# Shaping a nanobody against adenosylcobinamide kinase

A tryptophan stands out on the helical face of this target, adenosylcobinamide kinase from Bacillaceae, among valines, a leucine and several charged side chains. The binder is a nanobody, whose variable loops are called CDR1, CDR2 and CDR3.

Target sequence: MNIRERIVVFEGLEAAIRRIPDVAHWKRMFRIWHEWEQQGAGRTVVWIGSDITQGIVPVEKEERLWRDVTGWCYQQLAQLCDRVDRVWCGLAERMK

Starting nanobody: EVQLVESGGGLVQAGGSLRLSCVASGISLSRSINAWYRQPPGNERDWVATIRRDSSSSADSVKGRFTVSRDNAKNTLYLQMNSLEPEDTATYYCWDSNADIWGQGTLVTVSS

Predicted structure:
Amino acid sequence: MNIRERIVVFEGLEAAIRRIPDVAHWKRMFRIWHEWEQQGAGRTVVWIGSDITQGIVPVEKEERLWRDVTGWCYQQLAQLCDRVDRVWCGLAERMK
Amino acid sequence: EVQLVESGGGLVQAGGSLRLSCVASGISLSRSINAWYRQPPGNERDWVATIRRDSSSSADSVKGRFTVSRDNAKNTLYLQMNSLEPEDTATYYCWDSNADIWGQGTLVTVSS
Repeated sequence: MNIRERIVVFEGLEAAIRRIPDVAHWKRMFRIWHEWEQQGAGRTVVWIGSDITQGIVPVEKEERLWRDVTGWCYQQLAQLCDRVDRVWCGLAERMK
Repeated sequence: EVQLVESGGGLVQAGGSLRLSCVASGISLSRSINAWYRQPPGNERDWVATIRRDSSSSADSVKGRFTVSRDNAKNTLYLQMNSLEPEDTATYYCWDSNADIWGQGTLVTVSS
């Protein structure tokens, strides 16, 4: 049997959450891909999202809700992940 | 014990209005993200609206007709539903982020 490494990368997570501010949807998606990762040797799922939870609180209500929902989703995802990095100015800091 | 209890469902004519309530006990909603979902007969659970503090967003299918709100003093989440259509017939559930729990649901039936 020929087993090969599989890496799946999801970019722009904060933008996807903005389009679908459905927290149950995201929690389910995180679980599904976590389970996929666990079911096979050499599987890795990478989630990439901007850190929109930092800085000045937005004036617009919709922007504040997006920030809060994204932050909650990031917390749920971080609980499942083996590794979490924060990248700033091209420098990575391992958070987990 | 942590619970969410939905109420206010019932039978209503198309074009009518209903207000659903979700009373929380054992937790405070004041800092939670809360949401309403609905499950039409024979279908999957659909997102309806999300709220935290004074900010909210709703699904396109209900935008302009449904309004989510929260009364922190009463620890109660609300869904005001106006201009109801038969397609709004569903069991409505509330959800809380901190406890990650659902209520038992309240049935809304909209007749033509």

Every structure and effect here is computed, by comparing predicted interfaces, and none is measured. Numbering runs sequentially along each chain and follows no antibody scheme.

That tryptophan is the target's W72. Mutations are always in the binder, and each mutant is compared with the parent sequence, the best design so far.

## S to M at position 56

S56, in CDR2, grazes the target's L65. On a budget that covers only improvements, does methionine qualify?

It doesn't; predicted binding is flat. M56 only brushes the target's E62 and L65, so its longer side chain probably buries little extra surface. The parent sequence stays.

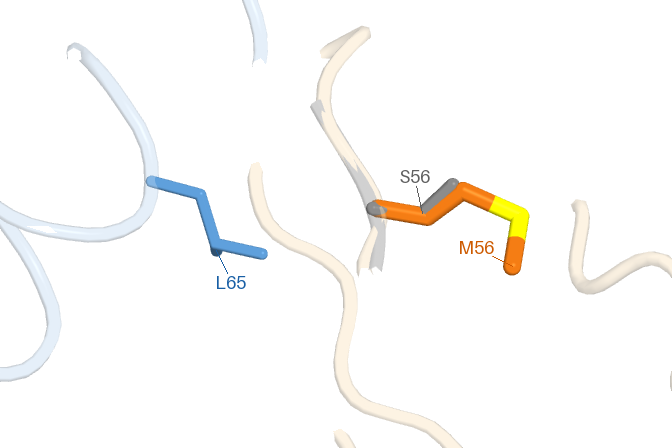
S to M at position 56 beside the target's L65, with the old side chain gray, the new one orange and target residues blue. In every panel, a dashed line is a polar contact in that particular model; the text follows the consensus of the predictions, so the two can differ.

## D to T at position 54 and S to A at position 55

In CDR2, D54 forms a salt bridge with the target's R64 and rests against K61. S55 touches the target's K61 and L65 and hydrogen-bonds to the K61 backbone. Is replacing both bad news?

It is predicted to be neither good nor bad. T54 merely skims K61, while A55 still lies against K61 and L65. The lost polar bonds appear dispensable in this combination, which is not kept.

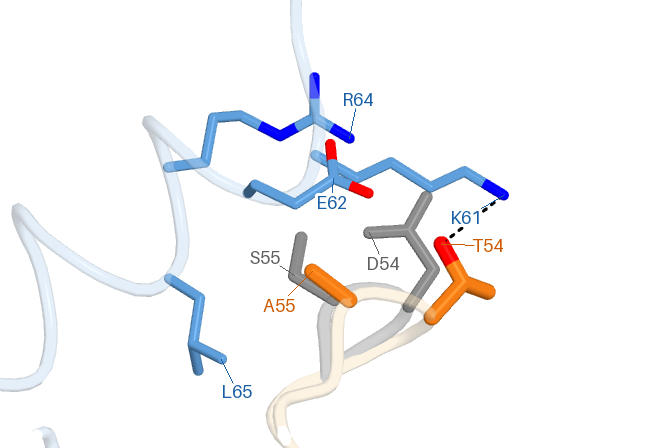
D to T at position 54 and S to A at position 55, with the target's K61, E62, R64 and L65.

## D to V at position 54 and D to E at position 100

D54 pairs with the target's R64, and D100, in CDR3, with the target's K27. What is the expected outcome of changing both?

Probably diminished binding. The mutant cannot be placed reliably on the target. Valine removes a charge and glutamate lengthens an acidic side chain, but their effects cannot be separated.

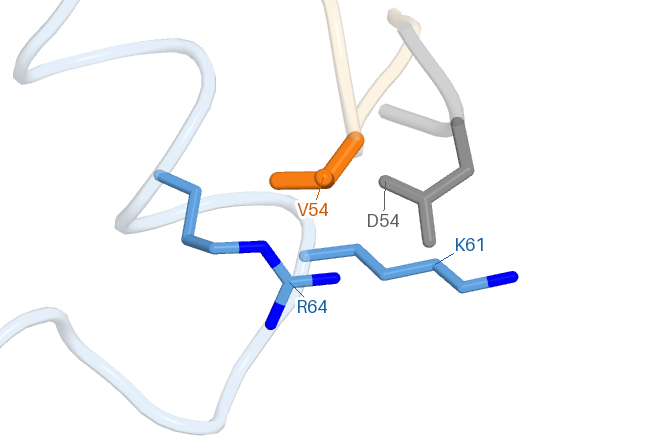
D to V at position 54, laid onto the earlier design's pose, with the target's K61 and R64.

## S to P at position 57

S57, in CDR2, lightly touches the target's P21 and L65. With proline here, does binding drop?

Yes, predicted binding drops steeply, and no trustworthy arrangement emerges. Such light contacts hardly explain the loss. Proline restricts the backbone and lacks an amide hydrogen, so it may distort CDR2.

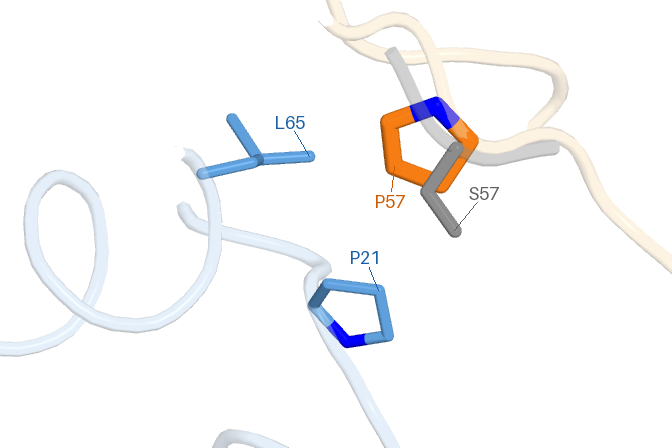
S to P at position 57, with the target's P21 and L65.

## T to K at position 50 and D to G at position 100

T50, in CDR2, hydrogen-bonds to the backbone of the target's P21, and D100 pairs with the target's K27. Do these mutations improve or worsen binding?

They are predicted to worsen it greatly, leaving the docking uncertain. Lysine may crowd a partly nonpolar surface, and glycine gives up the salt bridge. Either could be responsible.

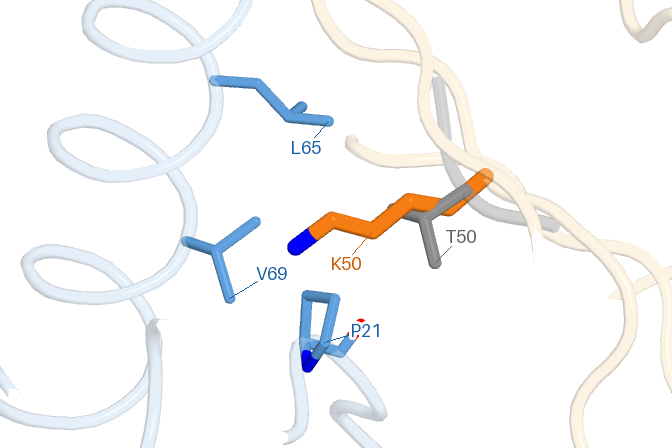
T to K at position 50, laid onto the earlier design's pose, with the target's P21, L65 and V69.

## S to A at position 97

S97, in CDR3, lies against the target's W72. Does the alanine mutant hold on more tightly?

Seemingly yes, by prediction. A97 keeps that contact and adds a backbone hydrogen bond to the target's K27. The binder's W95 trades the target's W72 for A24, its S55 bonds to R64, and its K63 forms a salt bridge with E62. A methyl group probably suits the aromatic ring better than a hydroxyl and lets the interface resettle. This mutant becomes the parent sequence.

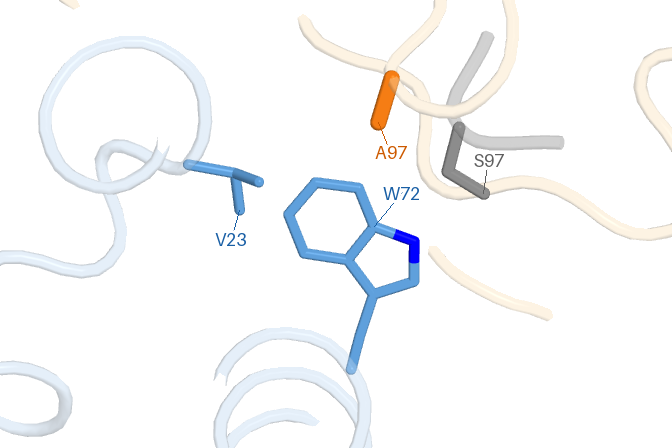
S to A at position 97, with the target's V23 and W72.

## I to L at position 33 and T to V at position 50

I33, in CDR1, nestles against the target's V23, V69 and W72, while T50 now touches L65. Does this pair earn a place in the budget?

It doesn't; predicted binding goes down. V50 still meets L65, but L33 loses V23, and the side-chain contacts just gained by the binder's S55, K63 and W95 revert. Leucine's different branching may fit less well, though valine could share the blame.

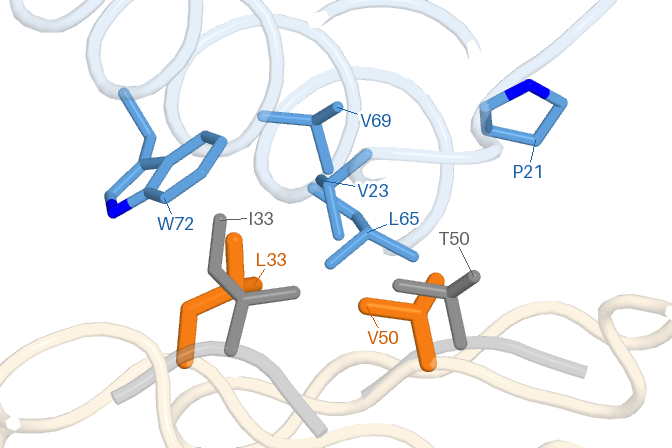
I to L at position 33 and T to V at position 50, with the target's P21, V23, L65, V69 and W72.

## D to T at position 54

D54 still forms its salt bridge with the target's R64. Is threonine alone bad news?

Yes, the prediction is unfavorable. T54 only grazes the target's K61, so in this setting it apparently gives up the charge pair with little in return. The parent sequence keeps D54.

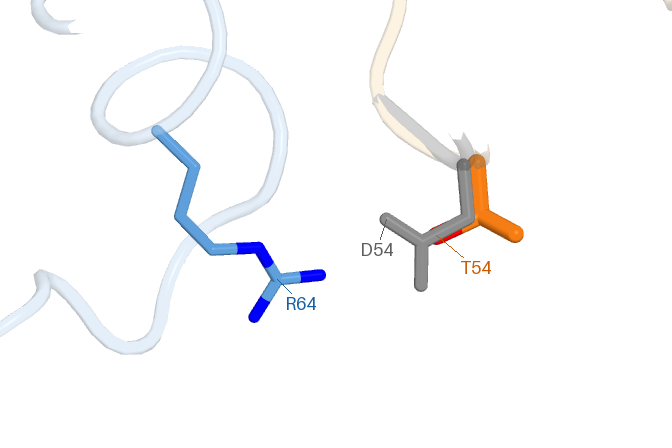
D to T at position 54, with the target's R64.

## S to R at position 55 and D to R at position 100

S55 sits against the target's K61 and L65 and bonds to R64, while D100 touches the target's K27. What is expected of arginine at both positions?

Probably much weaker binding, with no dependable placement. Both mutations bring bulk and positive charge toward positive target residues, so either may clash or be repelled.

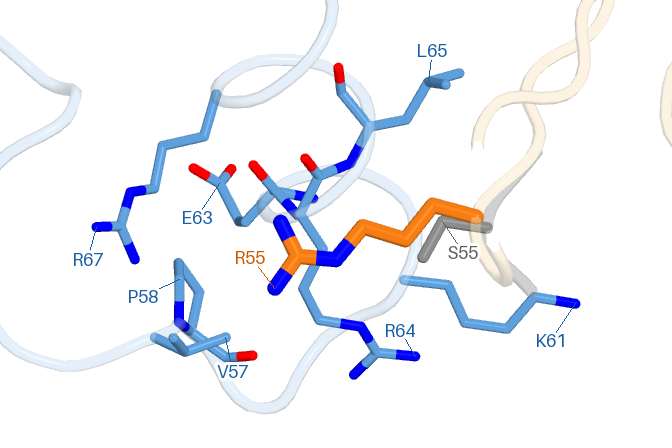
S to R at position 55, laid onto the earlier design's pose, with target residues including K61, R64, L65 and R67.

## R to S at position 52 and D to T at position 54

R52, in CDR2, leans on the target's D68, and D54 pairs with the target's R64. Does binding drop when both are replaced?

No, predicted binding climbs. S52 and T54 both touch and hydrogen-bond to D68, and the T54 backbone bonds to R64. The binder's S55 loses its bond to R64, while its W95 gains contact with the target's K27.

Threonine alone was unfavorable in the same parent sequence, so removing the long arginine plausibly lets both hydroxyls reach the carboxylate. S52 alone is untested. Both mutations join A97 in the new parent sequence.

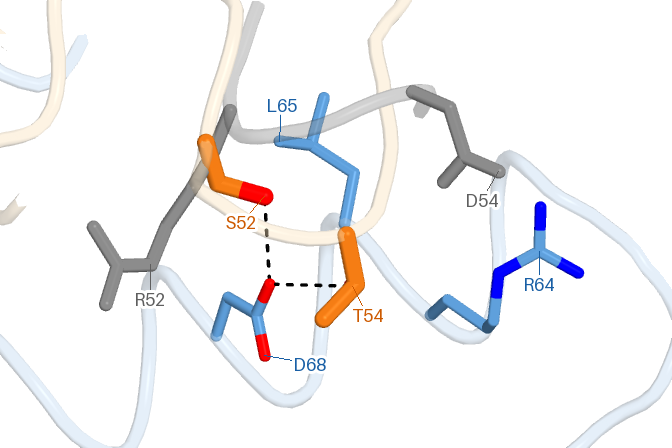
R to S at position 52 and D to T at position 54, with the target's R64, L65 and D68.

## R to K at position 53 and S to D at position 58

In CDR2, R53 skims the target's D68, and S58 has no lasting target contact. Does this pair improve or worsen binding?

Neither; the prediction looks neutral. K53 skims D68 too and D58 makes no lasting contact, suggesting that both are peripheral. Neither is kept.

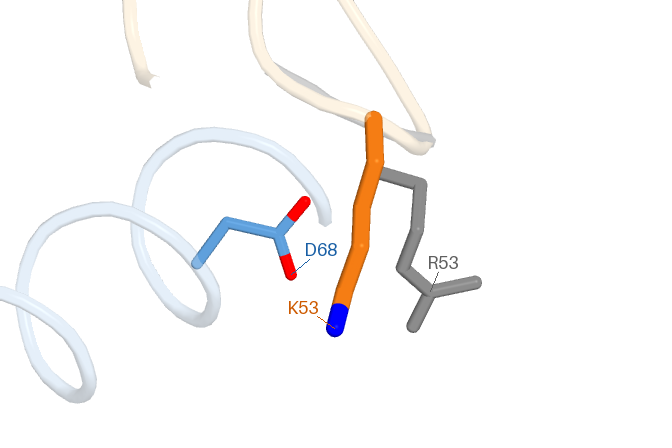
R to K at position 53, with the target's D68.

## S to K at position 30

S30, in CDR1, makes no consistent contact with the target. Does lysine give a tighter hold?

Seemingly not; the modelled grip stays similar. K30 finds no partner either, probably because it lies too far from the target. The parent sequence is unchanged.

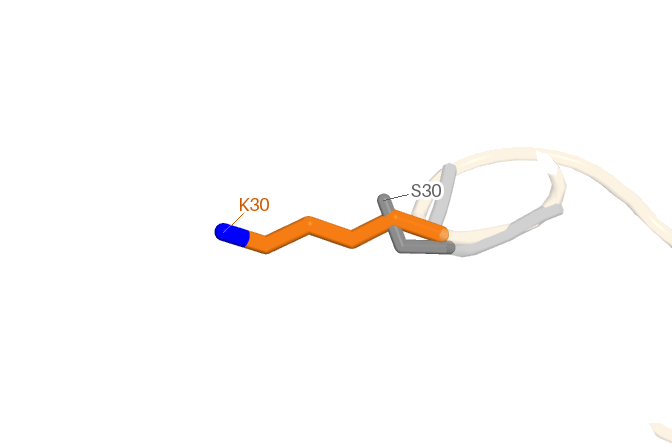
S to K at position 30, with no target residue close enough to be drawn.

## I to V at position 33 and N to K at position 98

I33 meets the target's V23, V69 and W72. N98, in CDR3, hydrogen-bonds to W72 and, through its backbone, to the target's K27. Is this pair worth the budget?

It isn't; predicted binding falls sharply, and the complex has no convincing geometry. Valine may underfill the hydrophobic patch, while lysine may lose the W72 bond and repel K27. Neither effect is isolated.

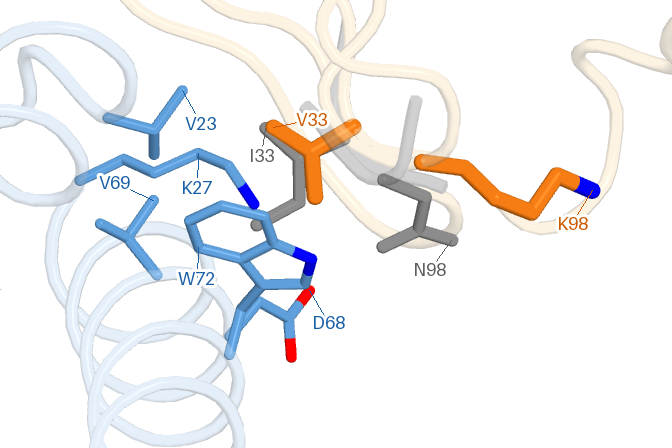
I to V at position 33 and N to K at position 98, with the target's V23, K27, D68, V69 and W72.

## S to K at position 55

S55 is tucked against the target's K61, R64 and L65 and bonds to the K61 backbone. Is lysine bad news?

Yes, very bad news in the prediction. K55 gains a salt bridge with the target's D68 but leaves K61, and the binder's T54 loses its hold on R64 and D68. The long side chain seems to displace interactions worth more than the one it adds.

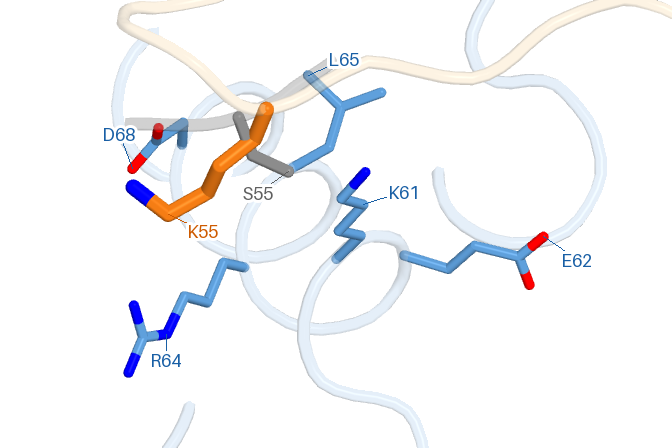
S to K at position 55, with the target's K61, E62, R64, L65 and D68.

## S to R at position 55 and W to F at position 95

S55 occupies that same niche, and W95, in CDR3, covers the target's V23, A24 and K27. What outcome is expected from this pair?

Probably greatly diminished binding. F95 no longer reaches K27, R55 sits near the like-charged R64, and the binder's T54 again loses R64 and D68. New contacts from the binder's T50, R53 and A97 evidently do not compensate. The resemblance to the lysine mutant points to position 55, although the smaller ring may contribute.

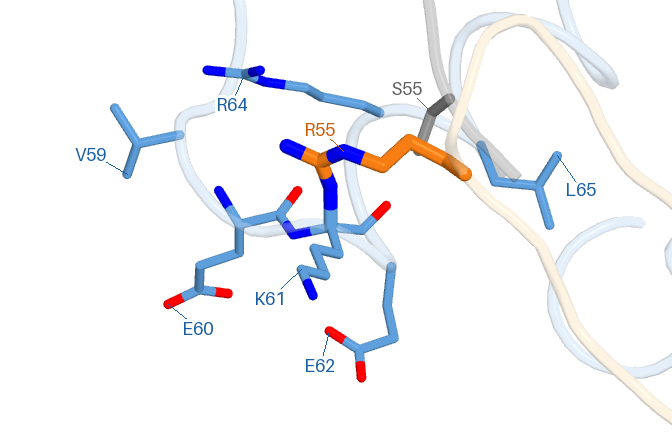
S to R at position 55, with target residues including K61, E62, R64 and L65.

## I to F at position 33

I33 rests on the target's V23, V69 and W72. Does binding drop with phenylalanine?

Yes, predicted binding drops heavily. F33 keeps those partners and also reaches the target's D68. However, the binder's T54 no longer presses against D68, and its W95 and N98 lose contacts with the target's K27. The ring probably wedges the neighboring loops away.

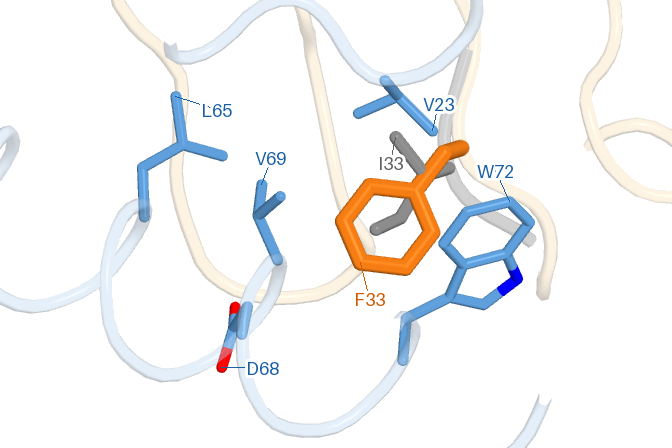
I to F at position 33, with the target's V23, L65, D68, V69 and W72.

## T to K at position 54

T54 hydrogen-bonds to the target's D68 and, through its backbone, to R64. Does lysine improve or worsen binding?

It is predicted to worsen it. K54 makes no stable target contact. Although it could in principle pair with D68, it is probably too long for this spot and may be repelled by R64. T54 stays.

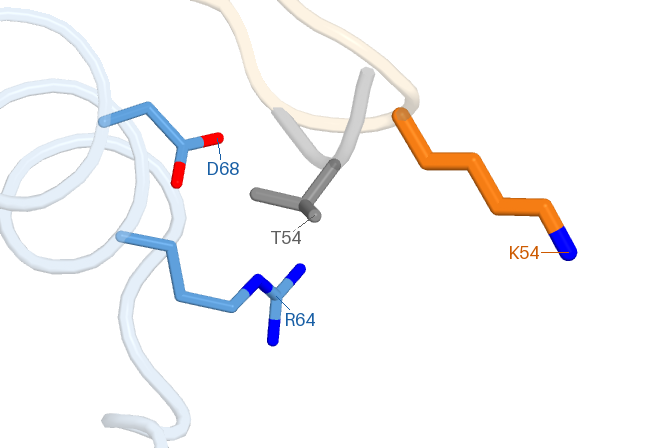
T to K at position 54, with the target's R64 and D68.

## N to D at position 98

N98 bonds to the target's K27 and W72. Does the aspartate mutant hold on more tightly?

Seemingly not; its computed grip is similar. D98 preserves both bonds, probably because it has nearly the same shape, and its charge brings no evident benefit. N98 stays.

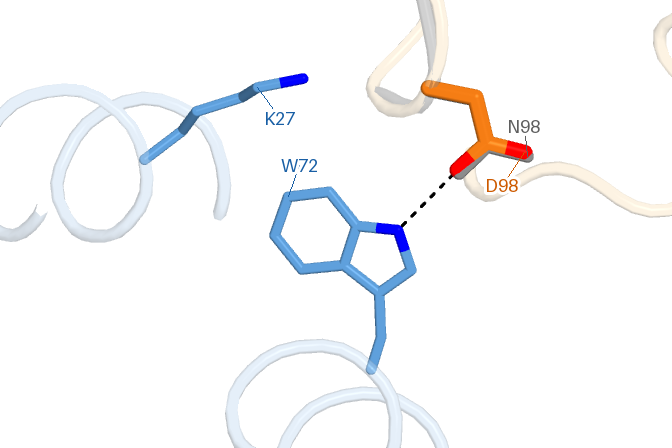
N to D at position 98, with the target's K27 and W72.

## The resulting design

The best design carries S to A at position 97, R to S at position 52 and D to T at position 54. It is predicted to bind far better than the starting nanobody, with moderate confidence in the modelled interface.

Final sequence: EVQLVESGGGLVQAGGSLRLSCVASGISLSRSINAWYRQPPGNERDWVATISRTSSSSADSVKGRFTVSRDNAKNTLYLQMNSLEPEDTATYYCWDANADIWGQGTLVTVSS

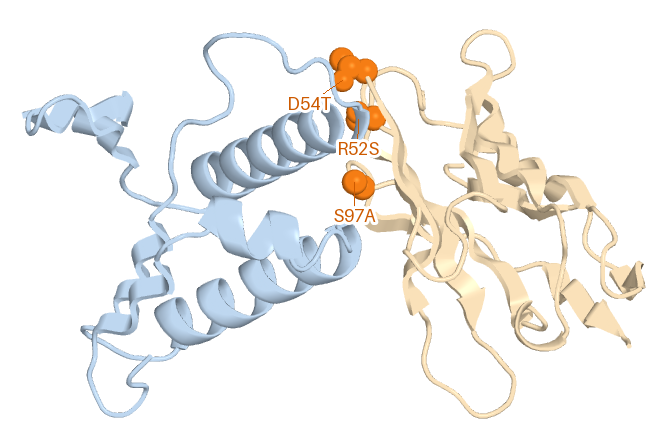
The whole final complex, with the target pale blue, the binder pale orange and the side chains that differ from the start as orange spheres.

## What does this target want from a binder?

The predictions favor closely fitted nonpolar side chains around the target's V23, V69 and W72: isoleucine at binder position 33 and alanine at 97. Next to them, the binder's W95 covers the target's V23, A24 and K27, and either asparagine or aspartate at 98 bonds to W72. The framework residues Y37, W47 and W102, never mutated, cover the target's stretch from P21 to A24, while K63 pairs with the target's E62.

In CDR2, the predictions favor short hydroxyl side chains at 52 and 54 together, bonding to the target's D68, and a small residue at 55 beside K61, R64 and L65. The substitutions tried at 30, 53, 56 and 58 make little predicted difference.

The predictions argue against lysine at 54, long positive side chains at 55, phenylalanine at 33 and proline at 57. Mutations at 50, 95 and 100 appear only in unfavorable pairs, so their separate effects remain unknown. Overall, the predictions favor short side chains that preserve their neighbors' bonds over larger ones that gain a contact at those neighbors' expense.